# Substitutions in a nanobody directed at a VRR-NUC domain protein

Target, a VRR-NUC domain-containing protein from Pseudomonadaceae: MASKAPLETQEQSNLIKWFRLQYRPIADCLFCIPNGSVLAGGVVARAKQMTRLKKEGLVVGVSDLFLMQPSCKYHGLFIEMKRKTGATVSEDQLKFIERAEKQGYKAVVCKGFEEAKDVIQDYLDVKG

Starting nanobody (VHH), the binder: EVQLVESGGGLVQAGGFLRLSCELRGSTSNSYFMAWFRQAPGKEREFVAGMGSTTEYAEFVKGRFTISRDNAKSTVYLQMSSLKPEDTAIYFCARGVGVSSDTSPGLYYYWGRGTQVTVSS

Co-folded model of the target and the binder:
Amino acid sequence: MASKAPLETQEQSNLIKWFRLQYRPIADCLFCIPNGSVLAGGVVARAKQMTRLKKEGLVVGVSDLFLMQPSCKYHGLFIEMKRKTGATVSEDQLKFIERAEKQGYKAVVCKGFEEAKDVIQDYLDVKG
Amino acid sequence: EVQLVESGGGLVQAGGFLRLSCELRGSTSNSYFMAWFRQAPGKEREFVAGMGSTTEYAEFVKGRFTISRDNAKSTVYLQMSSLKPEDTAIYFCARGVGVSSDTSPGLYYYWGRGTQVTVSS
């Protein structure tokens, strides 16, 4: 699994900050999921960390963020954060998205803060 | 589960027209980017047209094809006109995993089985 690009981390942080200001009553319902996208050290150190995380329940390909708020017919919203340009989506990420949808969750790849913001606003503004 | 069902392909004379349909089953969201790709024998799958927050066409379309969407029916259409023999291909419908356009087939997970379009000279 490749490490998450620094720009993707910044876009995610911006989204979290925005969400906490805009949806204060449910601020803690949007949270990150450990997925091994940012690991410290060299190749060997990262491999050891990944092995440990997998033993602790890490699912390869799991999305970066989850919004624990049902809306419309969905039980929640998974968001895979990507940088605005040059982004790729791995096969493991696509498989996770398929599994999430089969279980009644919405799962969306978002290229940057603005796209993720629009997805969240649309998700929360839909009548049940 | 998500399924894409294409229809409307067939044999047509050059200069003719066809309308392809892609019904999205098992999903009710109309926010995802939907795209048509095509693949001629011996060639790579290439982007034709897509629709989501914006509408995008490949340059070879040159106003000959129009993509449209009926969200109530969860259906995407490709209206093809001024067809040329080089448009002969299997046409695939694909649902993106995001809301913005992407012309790379590697960023699409859900694909239909395709519908053959054959344009005779």
């Amino acid at each position: 699994m490749a490490s998450k690009a620094p720009l993707e981390t910044q876009e995610q942080s911006n989204l979290i900050k925005w969400f906490r200001l805009q949806y204060r009553p449910i601020a803690d319902c949007l949270f990150c999921i450990p997925n091994g996208s940012v690991l410290a050290g060299g190749v060997v150190a990262r491999a050891k960390q990944m092995t440990r995380l997998k033993k602790e329940g890490l699912v390869v390909g799991v999305s970066d963020l989850f919004l624990m708020q049902p809306s419309c017919k969905y039980h929640g919203l998974f968001i895979e954060m990507k940088r605005k340009t040059g982004a790729t989506v791995s096969e493991d990420q696509l498989k996770f998205i398929e599994r999430a949808e089969k279980q009644g969750y919405k799962a969306v790849v978002c290229k940057g803060f603005e796209e993720a913001k629009d997805v969240i606003q649309d998700y929360l503004d839909v009548k049940g | 589960e998500v399924q894409l069902v294409e229809s409307g392909g067939g044999l047509v004379q050059a200069g003719g027209f066809l309308r392809l349909s892609c019904e999205l089953r098992g999903s009710t969201s109309n926010s995802y980017f939907m795209a048509w790709f095509r693949q001629a024998p011996g060639k790579e799958r290439e982007f034709v047209a897509g629709m989501g927050s914006t509408t995008e066409y490949a340059e070879f379309v040159k106003g000959r094809f129009t993509i449209s969407r009926d969200n109530a029916k969860s259906t995407v259409y490709l209206q093809m006109s001024s067809l040329k023999p080089e448009d002969t291909a299997i046409y695939f419908c694909a649902r993106g995993v995001g809301v913005s356009s992407d012309t790379s087939p590697g960023l699409y997970y859900y694909w239909g089985r395709g519908t053959q379009v054959t344009v005779s000279s």

The target site centres on a strand running from Lys106 to Lys111. Beside it lie helical residues, both nonpolar (Leu94, Ile97, Val119) and acidic (Glu98, Glu101, Glu115), and loops at 72–74 and 87–89. The binder approaches through its CDR1 and CDR3 loops and is numbered sequentially, not by an antibody scheme.

All structures here are model-generated, and their effects on binding are predicted rather than measured. Each design alters the parent, the best binder so far, which is retained unless stated otherwise.

Design 1. R95K+S100N+Y109V is predicted to make the binder bind worse. In the parent's CDR3, Arg95 forms a salt bridge with target Glu101, Ser100 hydrogen-bonds to target Glu115, and Tyr109 lies against target Leu94 and Glu98, hydrogen-bonding to the latter. The variant has no reliable pose, and the three effects cannot be separated.

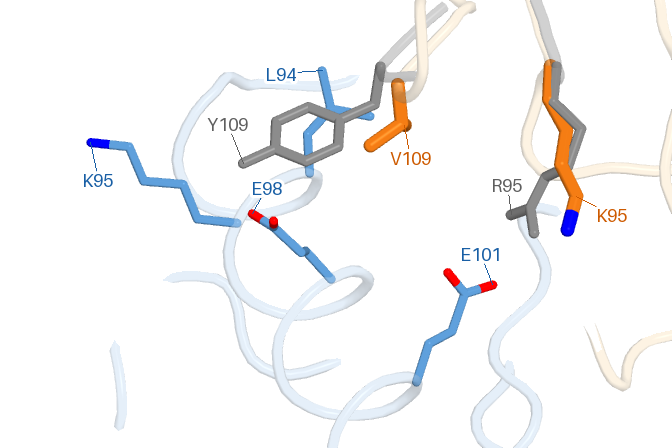
Y109V and R95K laid onto the parent's pose near target Leu94, Glu98 and Glu101, with old side chains gray, new ones orange and target residues blue. These views use one predicted model apiece and draw its polar contacts as dashes; only those that persist from model to model count as bonds in the text.

Design 2. The binder is changed by S29G+Y32L+R95E, and predicted binding is impaired. In the parent's CDR1, Ser29 hydrogen-bonds to target Lys106, while Tyr32 rests on target Val108 and hydrogen-bonds to Glu101 and the Ala107 backbone. Glycine and leucine lack these hydroxyls, and glutamate at 95 would plausibly repel target Glu101. No dependable complex emerges.

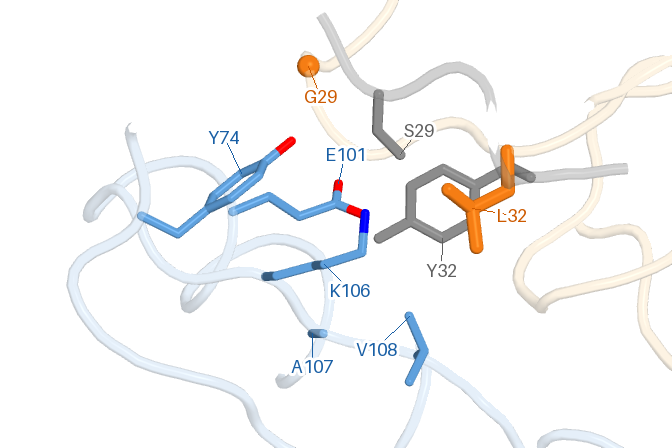
Y32L and S29G near target Tyr74, Glu101, Lys106 and Val108.

Design 3. The Y32D variant loses predicted affinity. Its placement is uncertain, but this single substitution shows that position 32 matters. Aspartate is probably too short and polar to cover target Val108, and it would bring negative charge toward target Glu101.

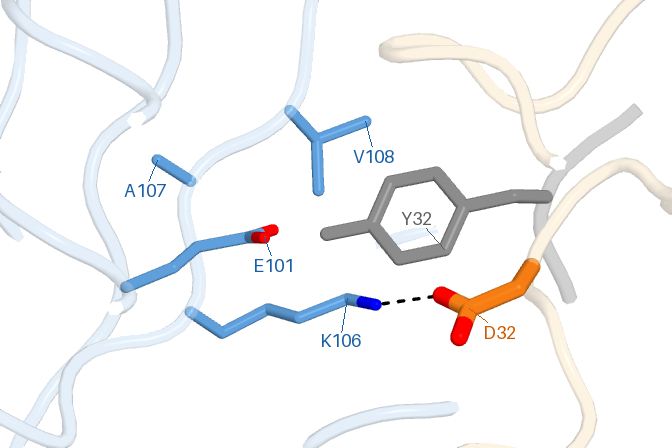
Y32D beside target Glu101, Lys106, Ala107 and Val108.

Design 4. For S29Q+Y32M+V99H, the model expects binding to fall. The parent's Val99, in CDR3, nestles against target Glu115 and Val119, where histidine would be bulkier and more polar. Methionine removes the ring at 32, and glutamine lengthens the hydrogen-bonding side chain at 29. Without a trustworthy pose, the cause remains open.

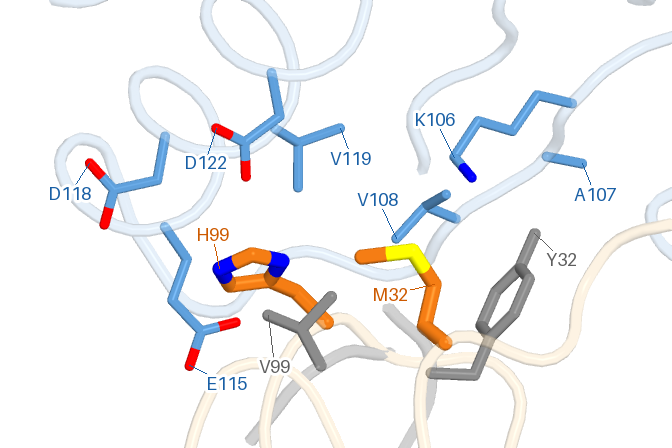
V99H and Y32M near target Val108, Glu115 and Val119.

Design 5. The predicted effect of G98R+S101D+Y109K on affinity is detrimental. In the parent's CDR3, Gly98 grazes target Val108 and Val109, and Ser101 grazes target Lys111. Arginine may be too large at 98, and lysine gives up the ring against target Leu94, but the variant cannot be placed well enough to tell.

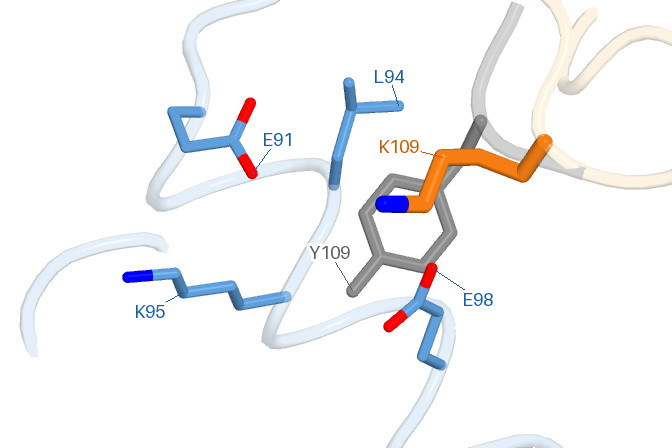
Y109K near target Glu91, Leu94, Lys95 and Glu98.

Design 6. If the binder undergoes Y32S+S100R+Y110E, its complex is expected to form far less readily. The parent's Tyr110, in CDR3, lies on target Glu98 and Glu101 and hydrogen-bonds to Glu101. The design removes both tyrosines that engage this glutamate, puts an acid near it, and replaces the small hydrogen-bond donor to target Glu115. No convincing pose results.

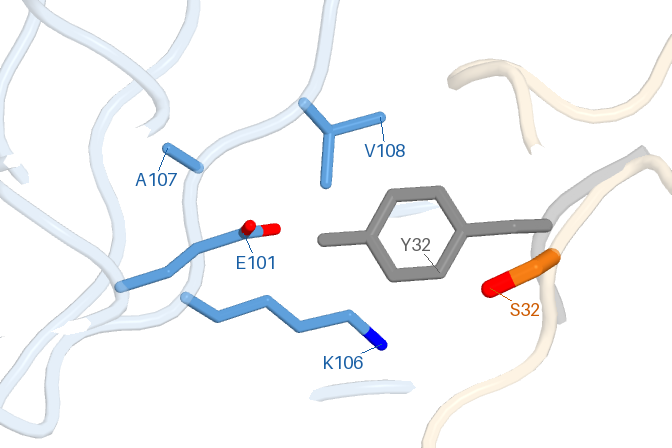
Y32S laid onto the parent's pose beside target Glu101, Lys106, Ala107 and Val108.

Design 7. T28I+G106N+Y109V is predicted to make the binder bind better. Like the threonine before it, Ile28 brushes target Lys73 and Tyr74, and it also reaches Cys72. Asn106 stays marginal, near target Leu94. Binder Val109 keeps tyrosine's packing against target Leu94 and Glu98 without its hydrogen bond. Binder Ser100 gains contact with target Lys111, while Asp102 loses its salt bridge to that lysine and Val99 leaves target Val119. These contacts do not readily explain the gain. This design becomes the parent.

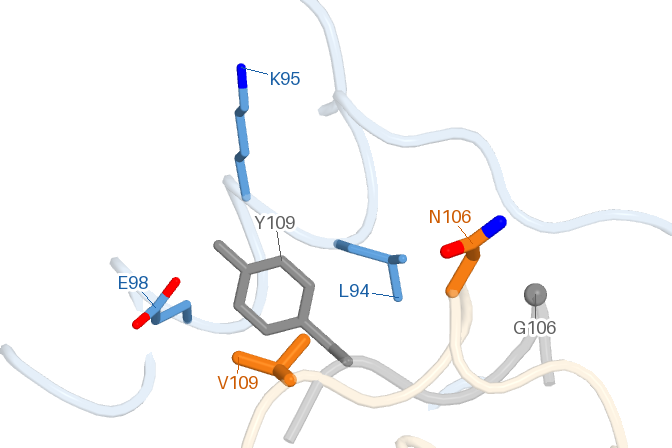
Y109V and G106N near target Leu94, Lys95 and Glu98.

Design 8. With Y32T+S101Y+V109I, predicted binding is impaired. Thr32 makes no stable contact where tyrosine engaged target Glu101 and residues 106–108, and neighbouring Ser31 loses its hydrogen bond to target Lys106. Ile109 shifts from target Leu94 to Ile97, Tyr101 hydrogen-bonds through its backbone to target Lys111, and the Asp102 salt bridge returns. The losses in CDR1 may outweigh these gains.

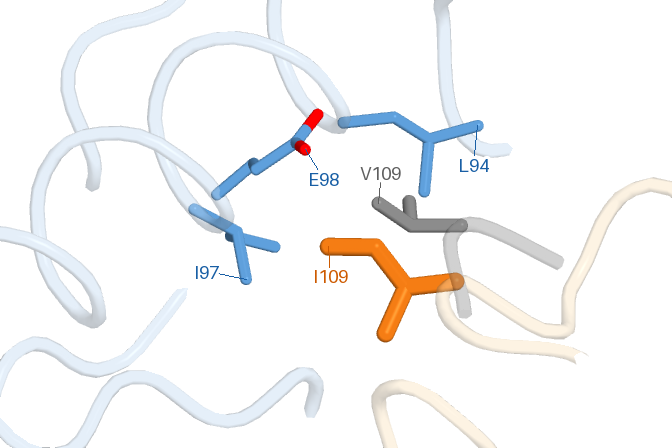
V109I beside target Leu94, Ile97 and Glu98.

Design 9. The R95I variant loses much of its predicted affinity. Isoleucine cannot form arginine's salt bridge with target Glu101, and no reliable pose remains. Since nothing else is substituted, Arg95 appears to be an anchor, probably through that charge pair.

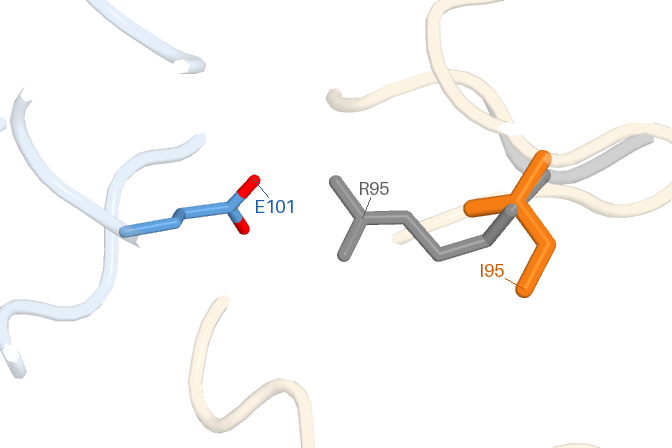
R95I laid onto the parent's pose beside target Glu101.

Design 10. For I28V+Y32E+R95I, the model expects binding to fall steeply. Valine trims a light contact with the target's 72–74 loop, and glutamate replaces a hydrogen-bond donor to target Glu101 with a like charge. The pose is unresolved, and R95I alone could account for the loss.

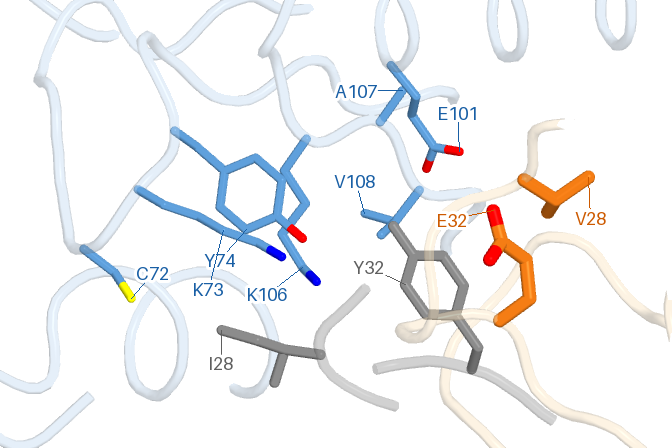
Y32E and I28V near target Lys73, Tyr74, Glu101 and Val108.

Design 11. The predicted effect of L107W on affinity is beneficial. At this CDR3 position leucine packs only against target Val89, whereas tryptophan spreads over target Ala87, Thr88, Val89, Val109 and Lys111. The broad indole probably fills a surface that leucine leaves exposed. Binder Val99 regains target Val119, and the Ser101 backbone and Asp102 engage target Lys111, although Ser100 and binder Val109 lose packing. This design becomes the parent.

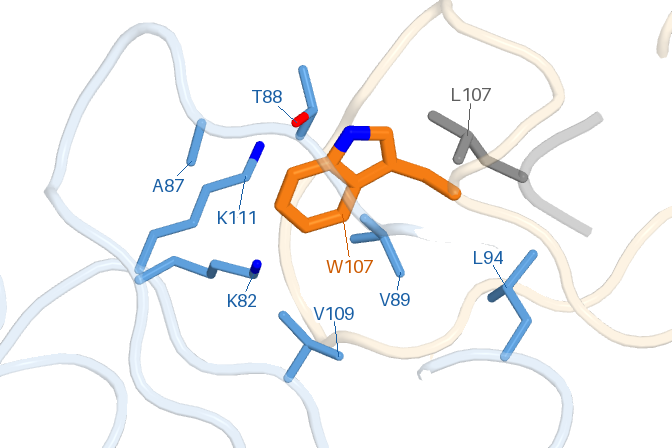
L107W among target Ala87, Thr88, Val89, Val109 and Lys111.

Design 12. After S29G+Y32D+S100E, the complex is expected to form far less readily. Gly29 gives up the hydrogen bond to target Lys106. Asp32 forms a salt bridge with that lysine but surrenders tyrosine's packing and hydrogen bonds. Glu100 only skims target Glu115, where serine hydrogen-bonded, plausibly because the acids repel. Binder Ser101 also releases target Lys111. One new charge pair does not appear to cover these losses.

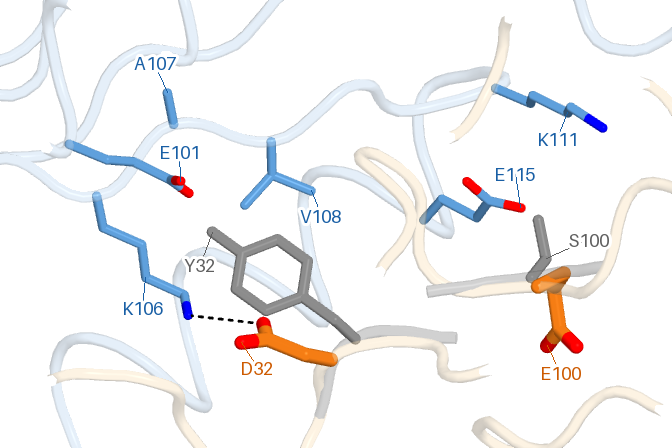
Y32D and S100E near target Glu101, Lys106, Lys111 and Glu115.

Design 13. S29N is predicted to leave binding about the same. Asparagine exchanges serine's hydrogen bond to target Lys106 for packing against target Tyr74, apparently an even trade. The parent keeps Ser29.

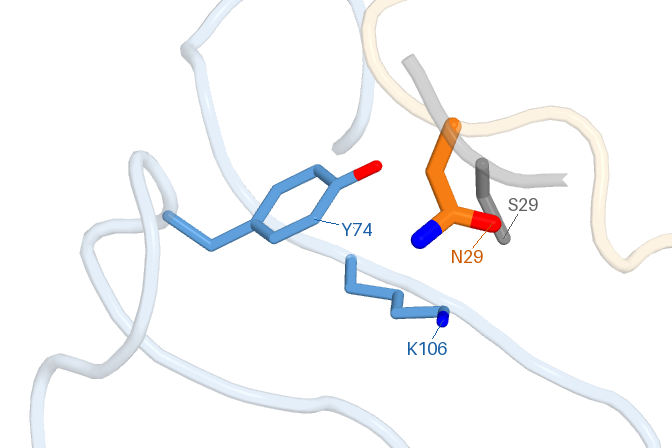
S29N near target Tyr74 and Lys106.

Design 14. The binder is changed by Y108G, and predicted binding is severely impaired. Tyr108, in CDR3, has only a glancing contact with target Leu94, yet its removal affects other residues. Binder Ser101 loses its hydrogen bond to target Lys111, Asn106 loses one to the target Val89 backbone, and Trp107 lifts off target Ala87. The ring probably supports the loop's shape, which flexible glycine would not.

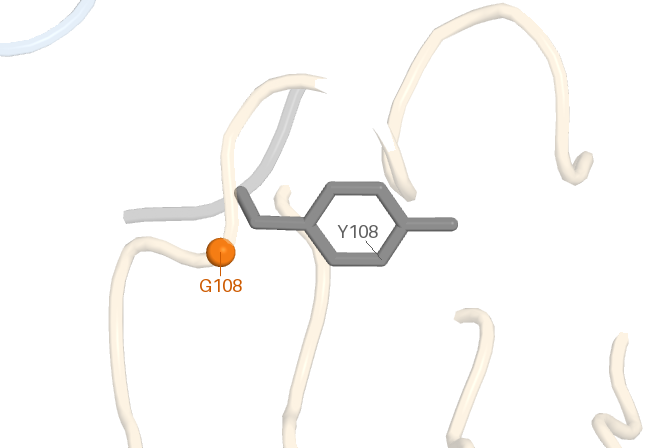
Y108G, with no target residue close enough to be drawn.

Design 15. The V99T+S101D+Y110D variant loses predicted affinity. The more polar Thr99 makes only faint contacts where valine packed against target Glu115 and Val119. Asp101 preserves the backbone hydrogen bond to target Lys111. Asp110 replaces tyrosine's packing and hydrogen bond with a like charge close to target Glu101, and binder Tyr32 also loses its bond to that glutamate. Repulsion and looser packing may both contribute.

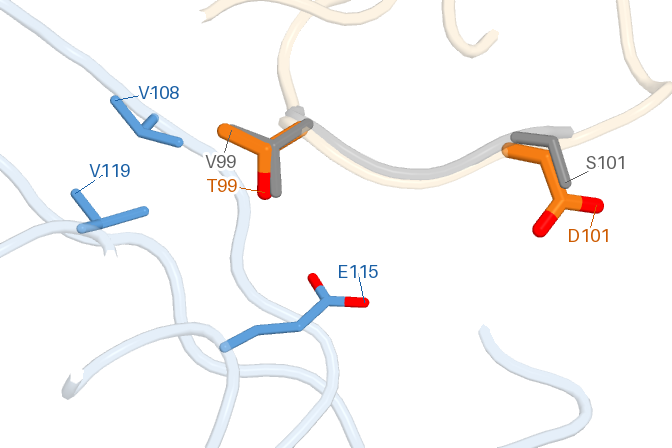
V99T and S101D near target Val108, Glu115 and Val119.

Design 16. For Y32F+G98A+Y108F, the model expects binding to rise. Phe32 keeps the packing against target Lys106 and Val108 without tyrosine's hydrogen bonds, suggesting that the ring matters more than the hydroxyl. Ala98 extends glycine's light contacts to target Glu115 and may stiffen CDR3. Phe108 still grazes target Leu94, and binder Ser29 gains a backbone hydrogen bond to target Tyr74. No single substitution can be credited. This design becomes the parent.

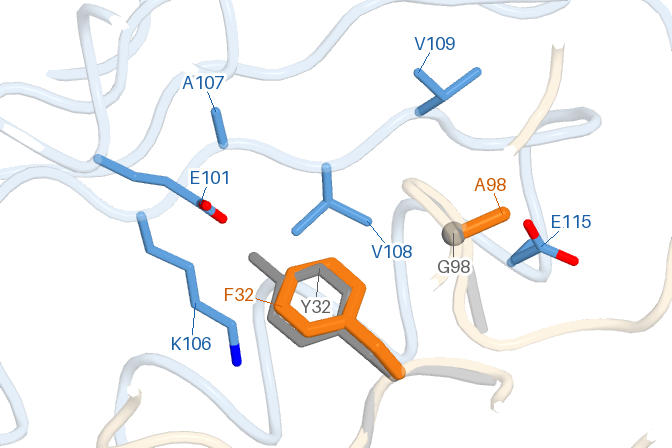
Y32F and G98A near target Lys106, Val108, Val109 and Glu115.

Design 17. The predicted effect of I28Y+N106D+W107K on affinity is strongly detrimental. In the parent, Ile28 packs against target Lys73 and Tyr74, while Asn106 and Trp107 hydrogen-bond to the backbones of target Val89 and Ala87. Tyrosine adds bulk, aspartate lacks asparagine's donor, and lysine would replace the indole with a positive charge near target Lys111. With no secure pose, these explanations remain tentative.

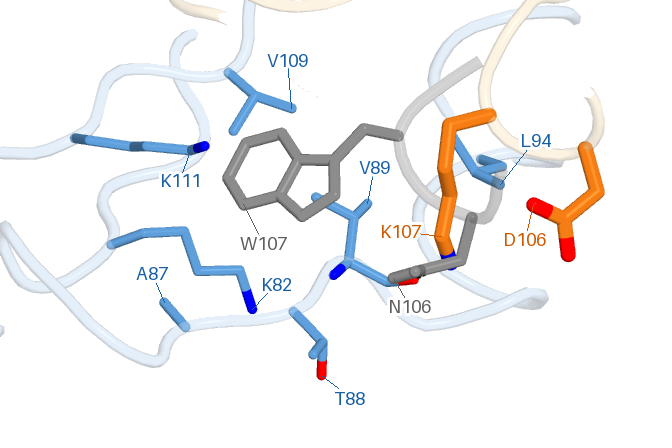
W107K and N106D near target Lys82, Ala87, Val89 and Lys111.

The best binder overall is design 16, which carries T28I+Y32F+G98A+G106N+L107W+Y108F+Y109V. It has a confidently modelled interface and is predicted to bind far better than the starting nanobody.

Final sequence: EVQLVESGGGLVQAGGFLRLSCELRGSISNSFFMAWFRQAPGKEREFVAGMGSTTEYAEFVKGRFTISRDNAKSTVYLQMSSLKPEDTAIYFCARGVAVSSDTSPNWFVYWGRGTQVTVSS

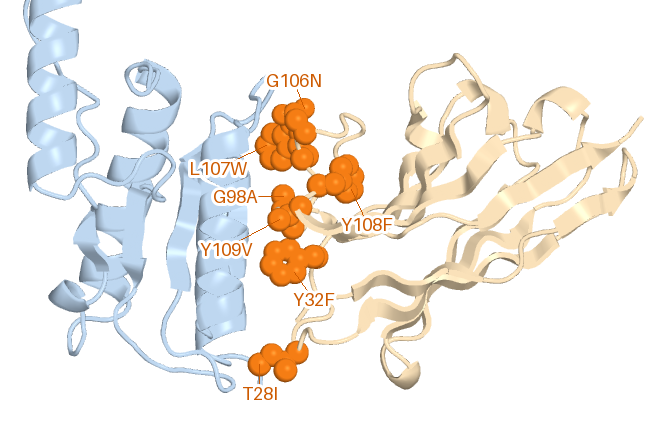
The final complex, with the target pale blue, the binder pale orange and side chains that differ from the start as orange spheres.

For this target, the predictions favor arginine at binder position 95, paired with target Glu101, and an aromatic ring at 32 against target Lys106 and Val108. They favor tryptophan at 107 across the target's 87–89 loop, and a ring at 108, apparently to support CDR3. Binder Val97, never varied, packs against target Leu94, Ile97 and Val109 and pairs backbone to backbone with the last. The best design also retains Val99 against target Val119, Ser100 at Glu115, Asp102 at Lys111, and Tyr110 on Glu98 and Glu101, although none is tested alone. Position 29 accepts serine or asparagine, and the tyrosine hydroxyls at 32, 108 and 109 appear dispensable.

The predictions disfavor removing Arg95 or the rings at 32 and 108. Largely on the evidence of combined substitutions, they also disfavor acids at binder positions 32, 95, 100 and 110, which face the target's glutamates.